# Mutating a helical minibinder against a DUF559 protein

The target is a DUF559 domain-containing protein from Bacteroidota: MKRRPQIHDLKHLEPFRKQLRKNLTPAEAYLWTYLQTGKLNGLKFRRQHSIKNYIVDFYCAKHKLVIELDGNRHNEPVQKEKDNNRDSDVAALGISILRYENEYVFEKSPHILNVIKKHCGID

The starting binder has 65 residues: QDIYRELERAIVVIQPNIERLATELYRELKRKGVSEDEIEEVVEDAQDEMFGYYFRAAYERVRRQ

Predicted starting complex, target first:
């Protein structure tokens, strides 16, 4: 897959990249307003970033940190197995994952930001 | 009150406008001879920044209702 941005090539040859840029949920959008532009102590995050063939909500390459917001995370066995496989593949790349429920983002964003900073060694 | 659904609707409106502006920026940079790799990075950064700005504005507007 090429990352060369030709309009028709980009749209035809990278369909999962377009799917990666689907609309954010309100919780994802809200957290992004705190992570954008290096606002959290200069940490650079990308939203809806591709790692291998997985799409992650937020990614900081410098600290190899993924943040996932699970609005529809249920106790369904099939979804749990898919999440475990994804986590194992991502962990094999040396990447850490922090997971939060969507409603937790609106209620406890300062705590989430503090956990991110501690993970990245920024206290 | 369904603030969550109002925010979902705001996101649906915001995203296409950002894509339109990103396309204009891409065309301008390409016209100026910027490399494709640099264009992609600049446009992606701009989309992310614009999204955060417009969503925060929408969030504040919806919350005040």
């Amino acid at each position: 897959m090429k990352r060369r941005p030709q309009i028709h090539d980009l749209k035809h040859l990278e369909p999962f990249r377009k799917q990666l840029r689907k609309n954010l949920t309100p919780a994802e959008a809200y957290l992004w307003t705190y992570l954008q532009t290096g606002k959290l102590n200069g940490l650079k995050f990308r939203r809806q970033h591709s790692i291998k063939n997985y799409i992650v909500d937020f990614y900081c390459a410098k600290h190899k940190l993924v943040i996932e917001l699970d609005g529809n995370r249920h106790n369904e066995p099939v979804q749990k197995e898919k999440d475990n496989n994804r986590d194992s593949d991502v962990a094999a790349l040396g990447i850490s994952i922090l997971r939060y429920e969507n409603e937790y983002v609106f209620e406890k964003s300062p705590h989430i930001l503090n956990v991110i900073k501690k993970h990245c060694g920024i206290d | 009150q369904d603030i969550y659904r109002e925010l979902e609707r705001a996101i649906v409106v915001i995203q296409p406008n950002i894509e339109r502006l990103a396309t204009e920026l891409y065309r301008e940079l390409k016209r100026k001879g910027v490399s494709e790799d640099e264009i992609e990075e600049v446009v992606e950064d701009a989309q992310d920044e614009m999204f955060g700005y417009y969503f925060r504005a929408a969030y504040e507007r919806v919350r005040r209702q």

The binder's two helices lie against a largely nonpolar target patch formed by L24, P26, A29, Y30, W32 and F106. Polar T33 and Q36 and basic K44, R46 and R47 border it. All structures and changes in binding described here are computed, not measured. Each variant is built from, and compared with, the best design so far, called the template.

## Q15V + F51W

Binder Q15, in helix 1, grazes target R21, while F51, in helix 2, rests against target L24 and A29. With both mutated, predicted binding drops, and the template stays. The variant cannot be placed reliably. Tryptophan may be too bulky here, but the lost glutamine could also matter.

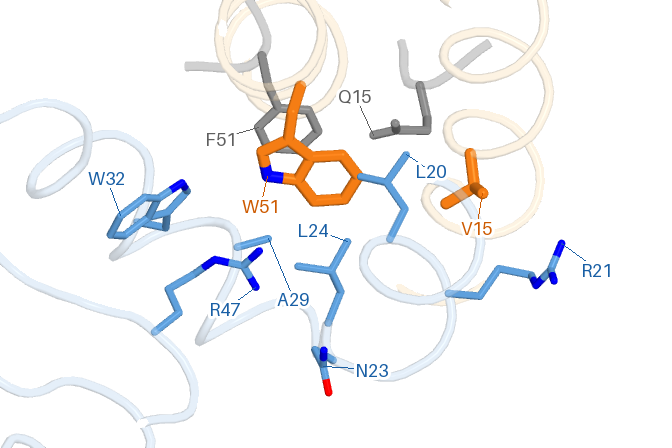
Q15V + F51W near target R21, L24, A29 and W32, with old side chains gray, new ones orange and target residues blue. The close-ups each come from a single predicted structure, whose polar contacts are dashed; the description keeps to bonds found in a majority of the models.

## F51L

The ring touching target L24 and A29 now gives way to leucine. Predicted binding is stronger, and this variant becomes the template. The binder shifts, and L51 meets target L24, W32 and R47. Binder Q15 gains a hydrogen bond to the target R21 backbone, while D45 loses its salt bridge to target K44. A smaller nonpolar side chain probably lets the helices settle more comfortably.

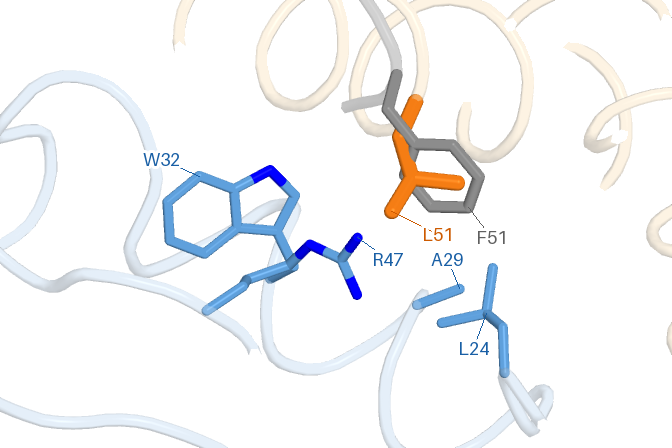
F51L among target L24, A29, W32 and R47.

## G52A + R56A

In helix 2, G52 skims target W32, T33 and Q36, and R56 hydrogen-bonds to target T33. The variant may well bind as tightly as the template, which is retained. In a shifted pose, A52 touches target Q36 and A56 hardly reaches T33. Either both mutations matter little or their effects cancel.

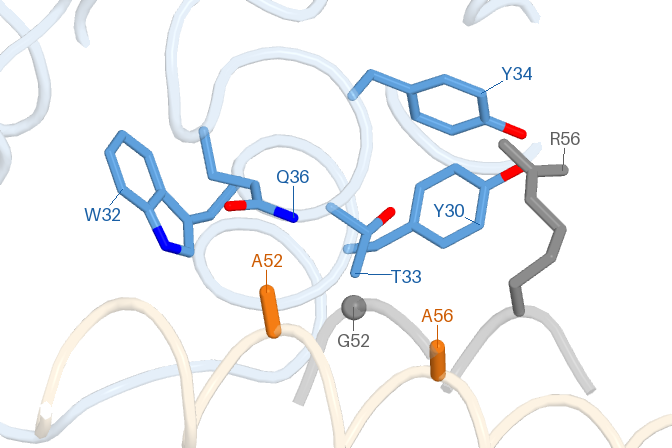
G52A + R56A beside target W32, T33 and Q36.

## L7Y + E8V

Binder L7 and E8, in helix 1, both contact target P26, and L7 also reaches F106. Modelled binding falls sharply, so the pair is discarded. No dependable pose emerges. Tyrosine might crowd the proline, and valine favors helices less than glutamate does, but the two effects cannot be separated.

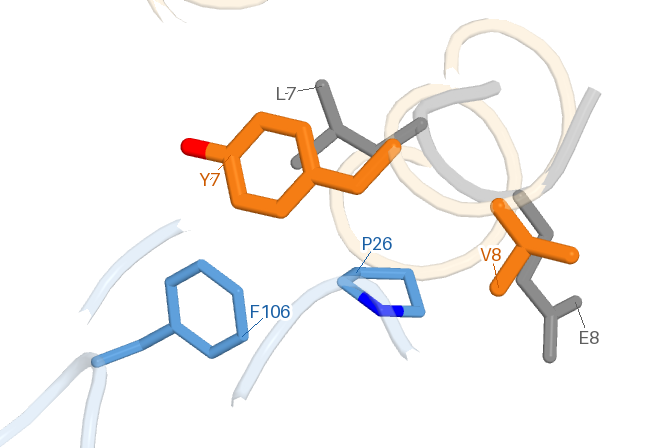
L7Y + E8V, laid onto the template's pose, with target P26 and F106.

## T23S + Q47E

Binder T23, in helix 1, has no lasting target contact, and Q47, in helix 2, only brushes target R21. Binding is predicted to strengthen, and both mutations enter the template. S23 stays out of the interface, but E47 forms a salt bridge with target R21. So does binder E44, despite approaching like-charged target E14. Pairing acids with this arginine is the likely gain, though neither mutation is tested alone.

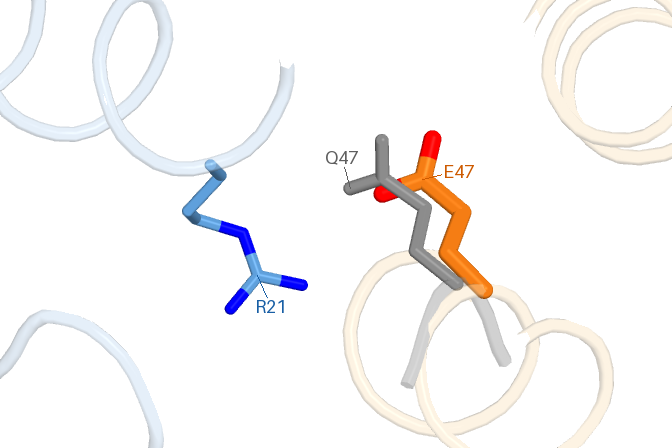
Q47E beside target R21.

## E47V + E49A

Binder E47 holds that salt bridge, while E49 touches target T37 and shares a backbone hydrogen bond with target Q36. This variant is expected to bind far less tightly and is dropped. Its placement is uncertain. Removing two acids from a helix facing basic residues plausibly explains the loss.

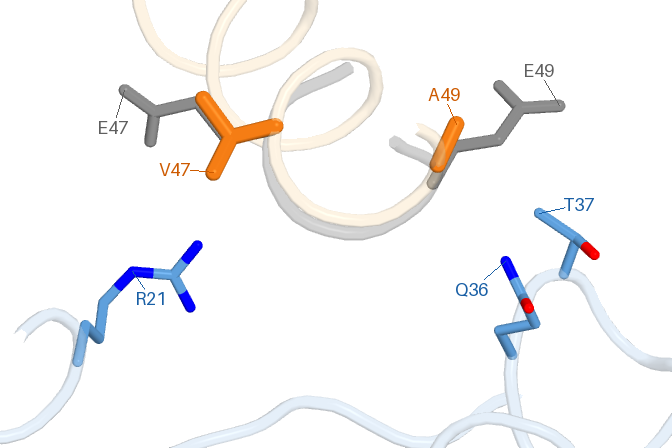
E47V + E49A, laid onto the template's pose, near target R21, Q36 and T37.

## I11L + G52A

Binder I11, in helix 1, touches target P26, and G52 lies lightly against target W32, T33 and Q36. Predicted binding rises, and both mutations are carried forward. L11 spans target L24, P26 and A29, and A52 meets T33 and Q36. Binder Q15 now contacts target K22 and L24, hydrogen-bonding to the K22 backbone, while E49 loses its bond to target Q36.

Leucine branches farther from the backbone than isoleucine, which may help it cover the patch. Alanine fills a small gap and favors helix formation more than glycine. Either could contribute.

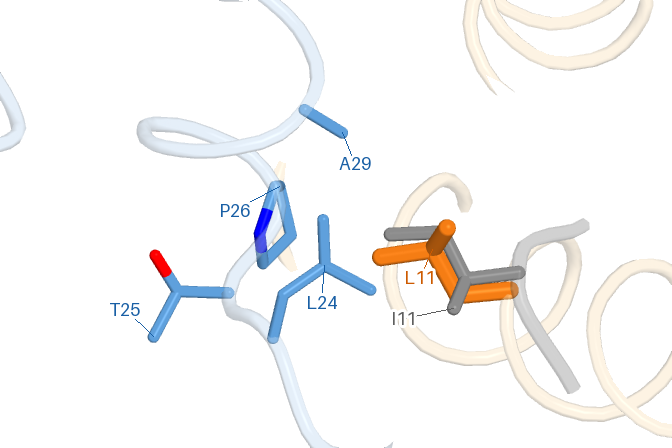
I11L against target L24, T25, P26 and A29.

## S23L

Binder S23 makes no consistent target contact. With leucine there, computed binding is about the same, and the template is kept. L23 also misses the target, which probably explains the tolerance. Binder Q15 loses its bond to target K22 and its contact with L24 at no evident cost.

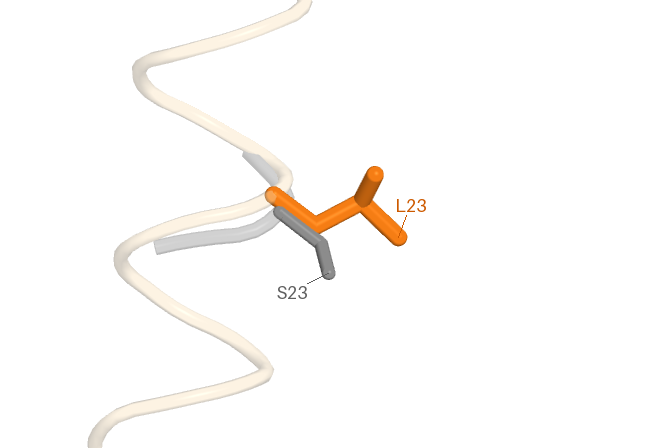
S23L, with no target residue close enough to draw.

## E36Q

Binder E36 sits in helix 2, outside the interface. The neutralized variant may well bind as tightly as the template and is not adopted. The glutamine finds no partner either, so this charge appears unimportant by itself. The same binder Q15 contacts lapse again.

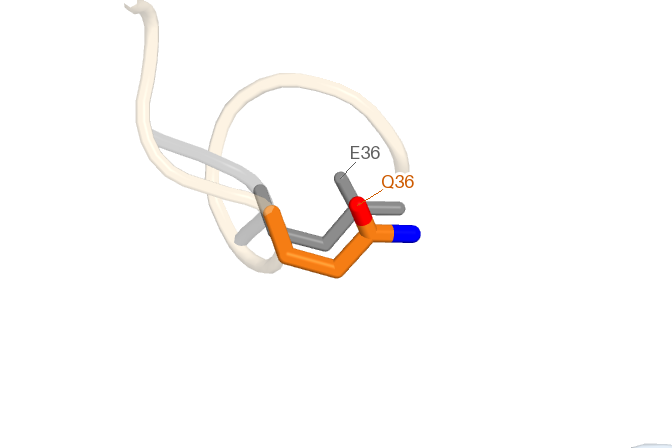
E36Q, with no target residue within drawing range.

## E36Q + E44L

The same mutation is joined by one at binder E44, which forms salt bridges with target R17 and R21 and a backbone hydrogen bond with R21, but lies near E14. Modelled binding drops steeply, and the template stands. L44 still lies against target R21, without the polar interactions. Their loss seems to outweigh any relief from repulsion by target E14.

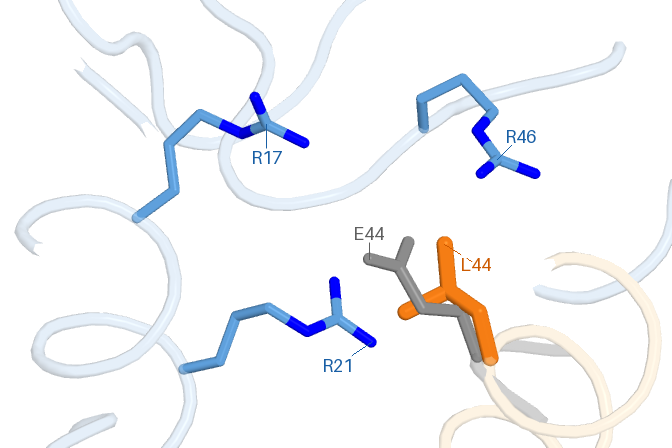
E44L near target R17, R21 and R46.

## E44L

Here only the glutamate bridging target R17 and R21 is replaced. Predicted binding is weaker, so E44 stays. Leucine scarcely reaches target R21, and a new bond from binder Q15 to that residue's backbone does not compensate. This isolates a cost at position 44, probably the lost charge pairing. The contacts do not explain why adding E36Q deepens it.

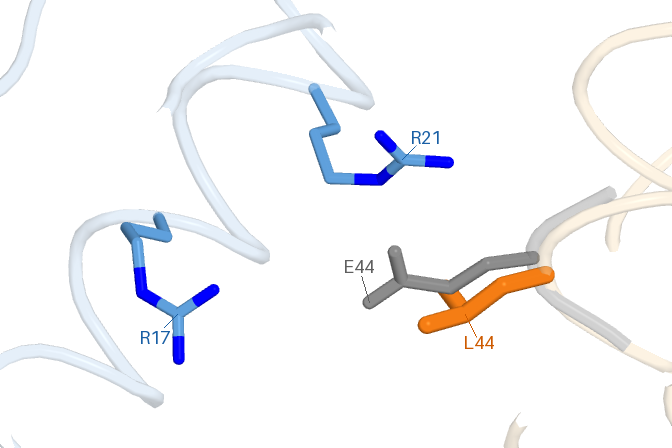
E44L beside target R17 and R21.

## D37A + E44L

Binder D37, in helix 2, has no stable target partner and is mutated together with the arginine-bound E44. The variant is expected to bind less tightly and is set aside. A37 makes no contact, and L44 only grazes target R21. E44L is probably enough to account for the result.

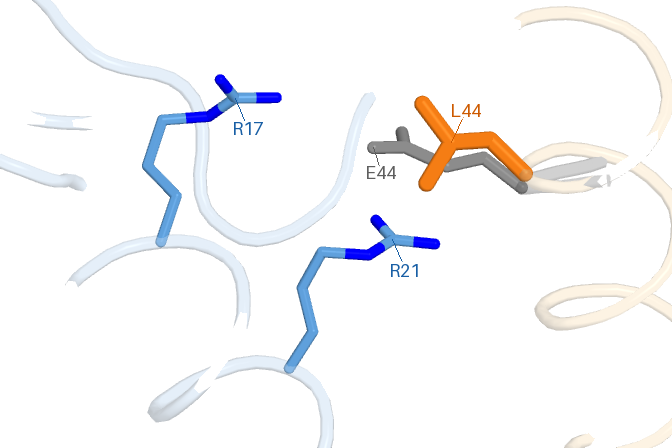
E44L, from the double mutant, with target R17 and R21.

## E47P + F55G

Binder E47 pairs with target R21, and F55 covers target P26, A29 and Y30. Predicted binding falls heavily, leaving the template in place. No trustworthy pose is found. Besides removing a charge and a large nonpolar surface, these mutations put proline and glycine into helix 2, and either could destabilize it.

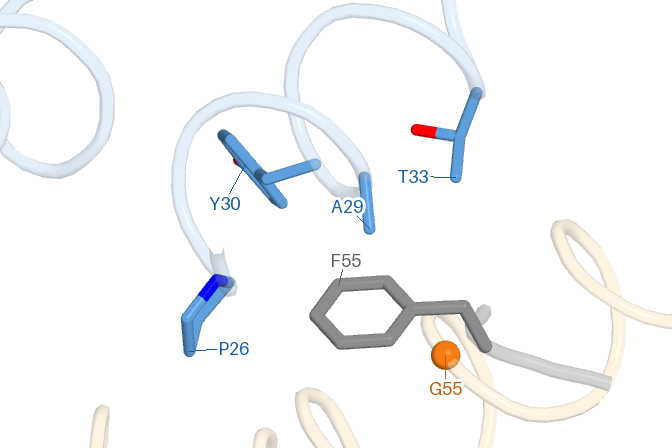
F55G, laid onto the template's pose, over target P26, A29, Y30 and T33.

## I3T + R27A

Neither I3 nor R27, both in binder helix 1, engages the target steadily. Computed binding is essentially unchanged, as is the template. The replacements also stay clear of the target, so these positions probably have little say in recognition.

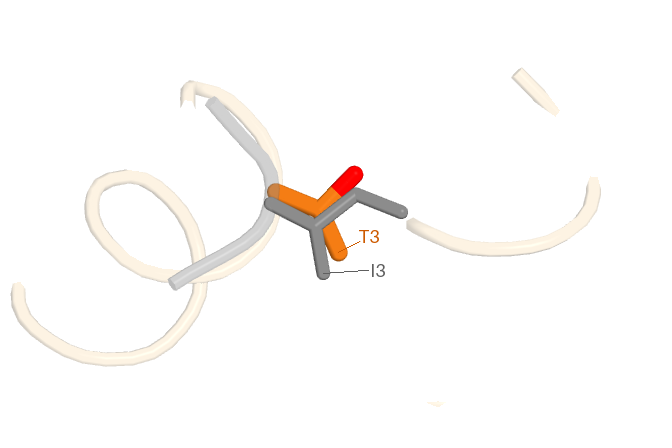
I3T, with no target residue near enough to show.

## Y26A + R56A

Binder Y26, in helix 1, lies outside the interface, whereas R56 touches and hydrogen-bonds to target T33. The variant may well bind as tightly as the template, which is kept. A26 has no partner, and A56 makes only glancing contact with target T33. The hydrogen bond seems to be worth little, perhaps because water can replace it.

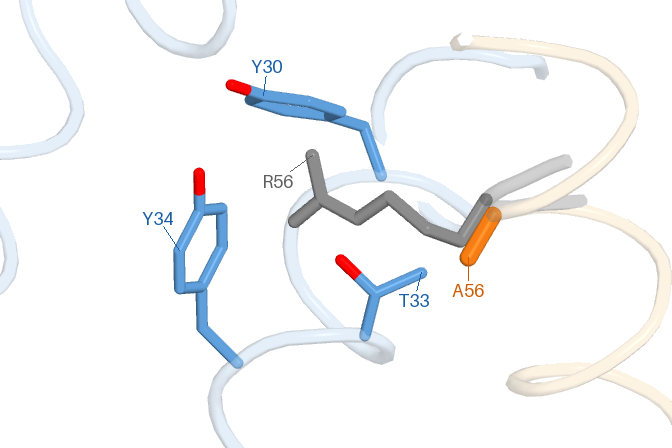
R56A near target Y30, T33 and Y34.

## R27A + R56A

Two binder arginines are removed, the noncontacting R27 and R56 at target T33. Predicted binding holds steady, and neither mutation is kept. A56 again all but loses target T33. Similar results with three different companion mutations suggest that R56 is dispensable.

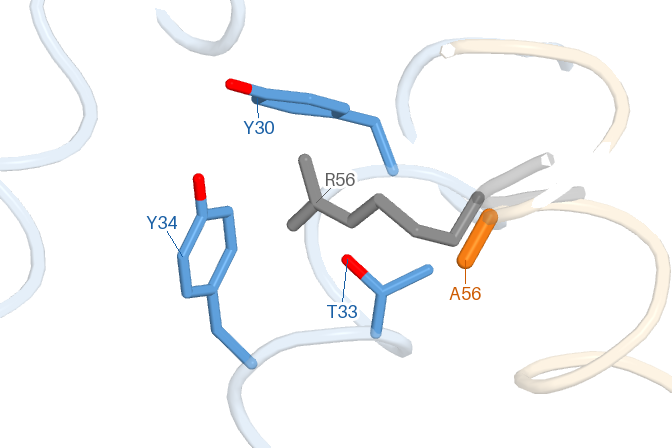
R56A, from the double arginine mutant, beside target Y30, T33 and Y34.

## Q15E + D48F

Binder Q15 contacts target K22 and L24. D48, in helix 2, forms salt bridges with target R21 and R47 and lies against W32, with which it shares a backbone hydrogen bond. Modelled binding is much weaker, and the variant is rejected. Its pose is unresolved. A bulky ring between two arginines is the likelier cause, although Q15E may contribute.

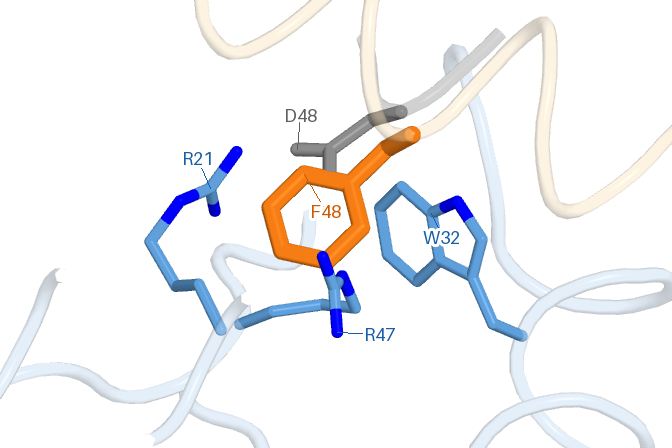
D48F, laid onto the template's pose, among target R21, W32 and R47.

## D45Y + E49Q

In this template, binder D45 and E49 only brush target K44 and Q36, respectively. The variant is expected to bind less tightly and is not retained. Y45 touches target T37, Q49 hydrogen-bonds to it, and binder E44 gains a salt bridge with target R46. These contacts do not explain the decline, which may reflect reduced negative charge near a basic surface.

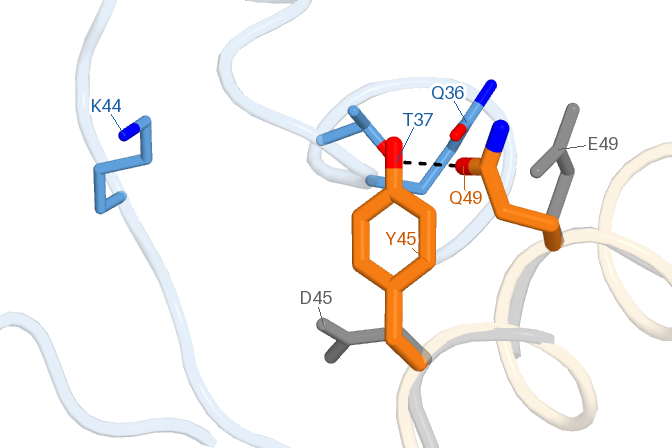
D45Y + E49Q near target Q36, T37 and K44.

## E47Q + D48L

Binder E47 and D48 both pair with target R21, and D48 also engages R47 and W32. Without these acids, predicted binding drops sharply, and the template remains. The variant has no reliable placement. Neutral side chains cannot form the salt bridges, a likely cause that cannot be assigned to either position alone.

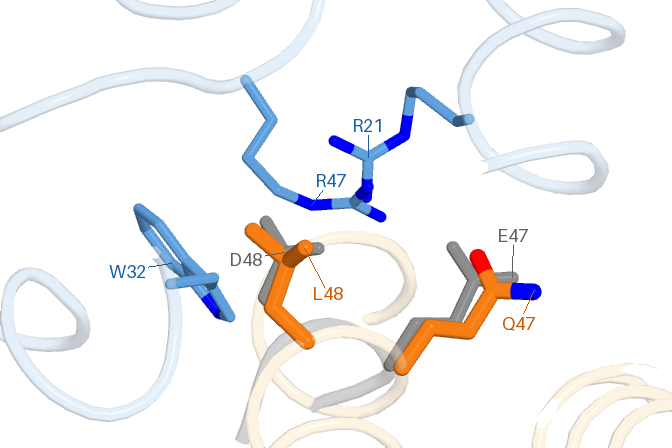
E47Q + D48L, laid onto the template's pose, with target R21, W32 and R47.

## The resulting design

The best design carries I11L + T23S + Q47E + F51L + G52A: QDIYRELERALVVIQPNIERLASELYRELKRKGVSEDEIEEVVEDAEDEMLAYYFRAAYERVRRQ

Its interface is modelled with confidence, and it is predicted to bind far better than the starting design.

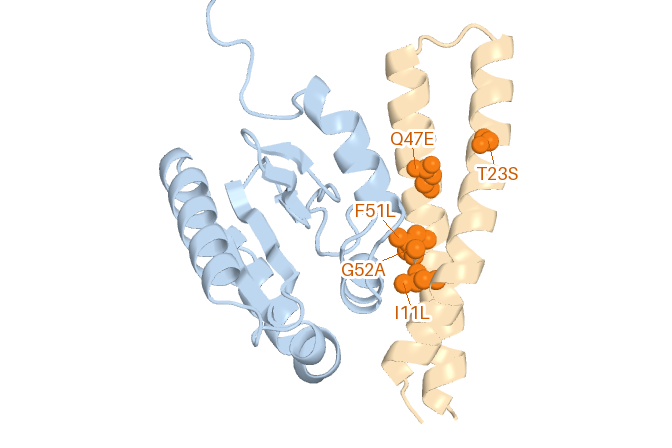
The final complex, with the target pale blue, the binder pale orange and side chains that differ from the start as orange spheres.

## What the target asks of a binder

The predictions favor a nonpolar face bordered by acids. Binder Y4, L7, L11, L51, F55 and Y59 cover target L24, P26, A29, Y30, W32 and F106, though Y4 and Y59 are untested. Leucine is preferred to phenylalanine at 51. Leucine at 11 and alanine at 52 are favored as a pair.

Binder E44, E47 and D48 supply negative charge to target R17, R21 and R47. The evidence is most direct for E44, since the others change only in pairs. Binder positions 3, 23, 26, 27 and 56 tolerate the mutations tried.

The predictions argue against neutralizing the acids along the binding face of helix 2, even in exchange for new contacts. They also caution, from paired mutations only, against larger rings at 7, 48 or 51 and against proline at 47 or glycine at 55.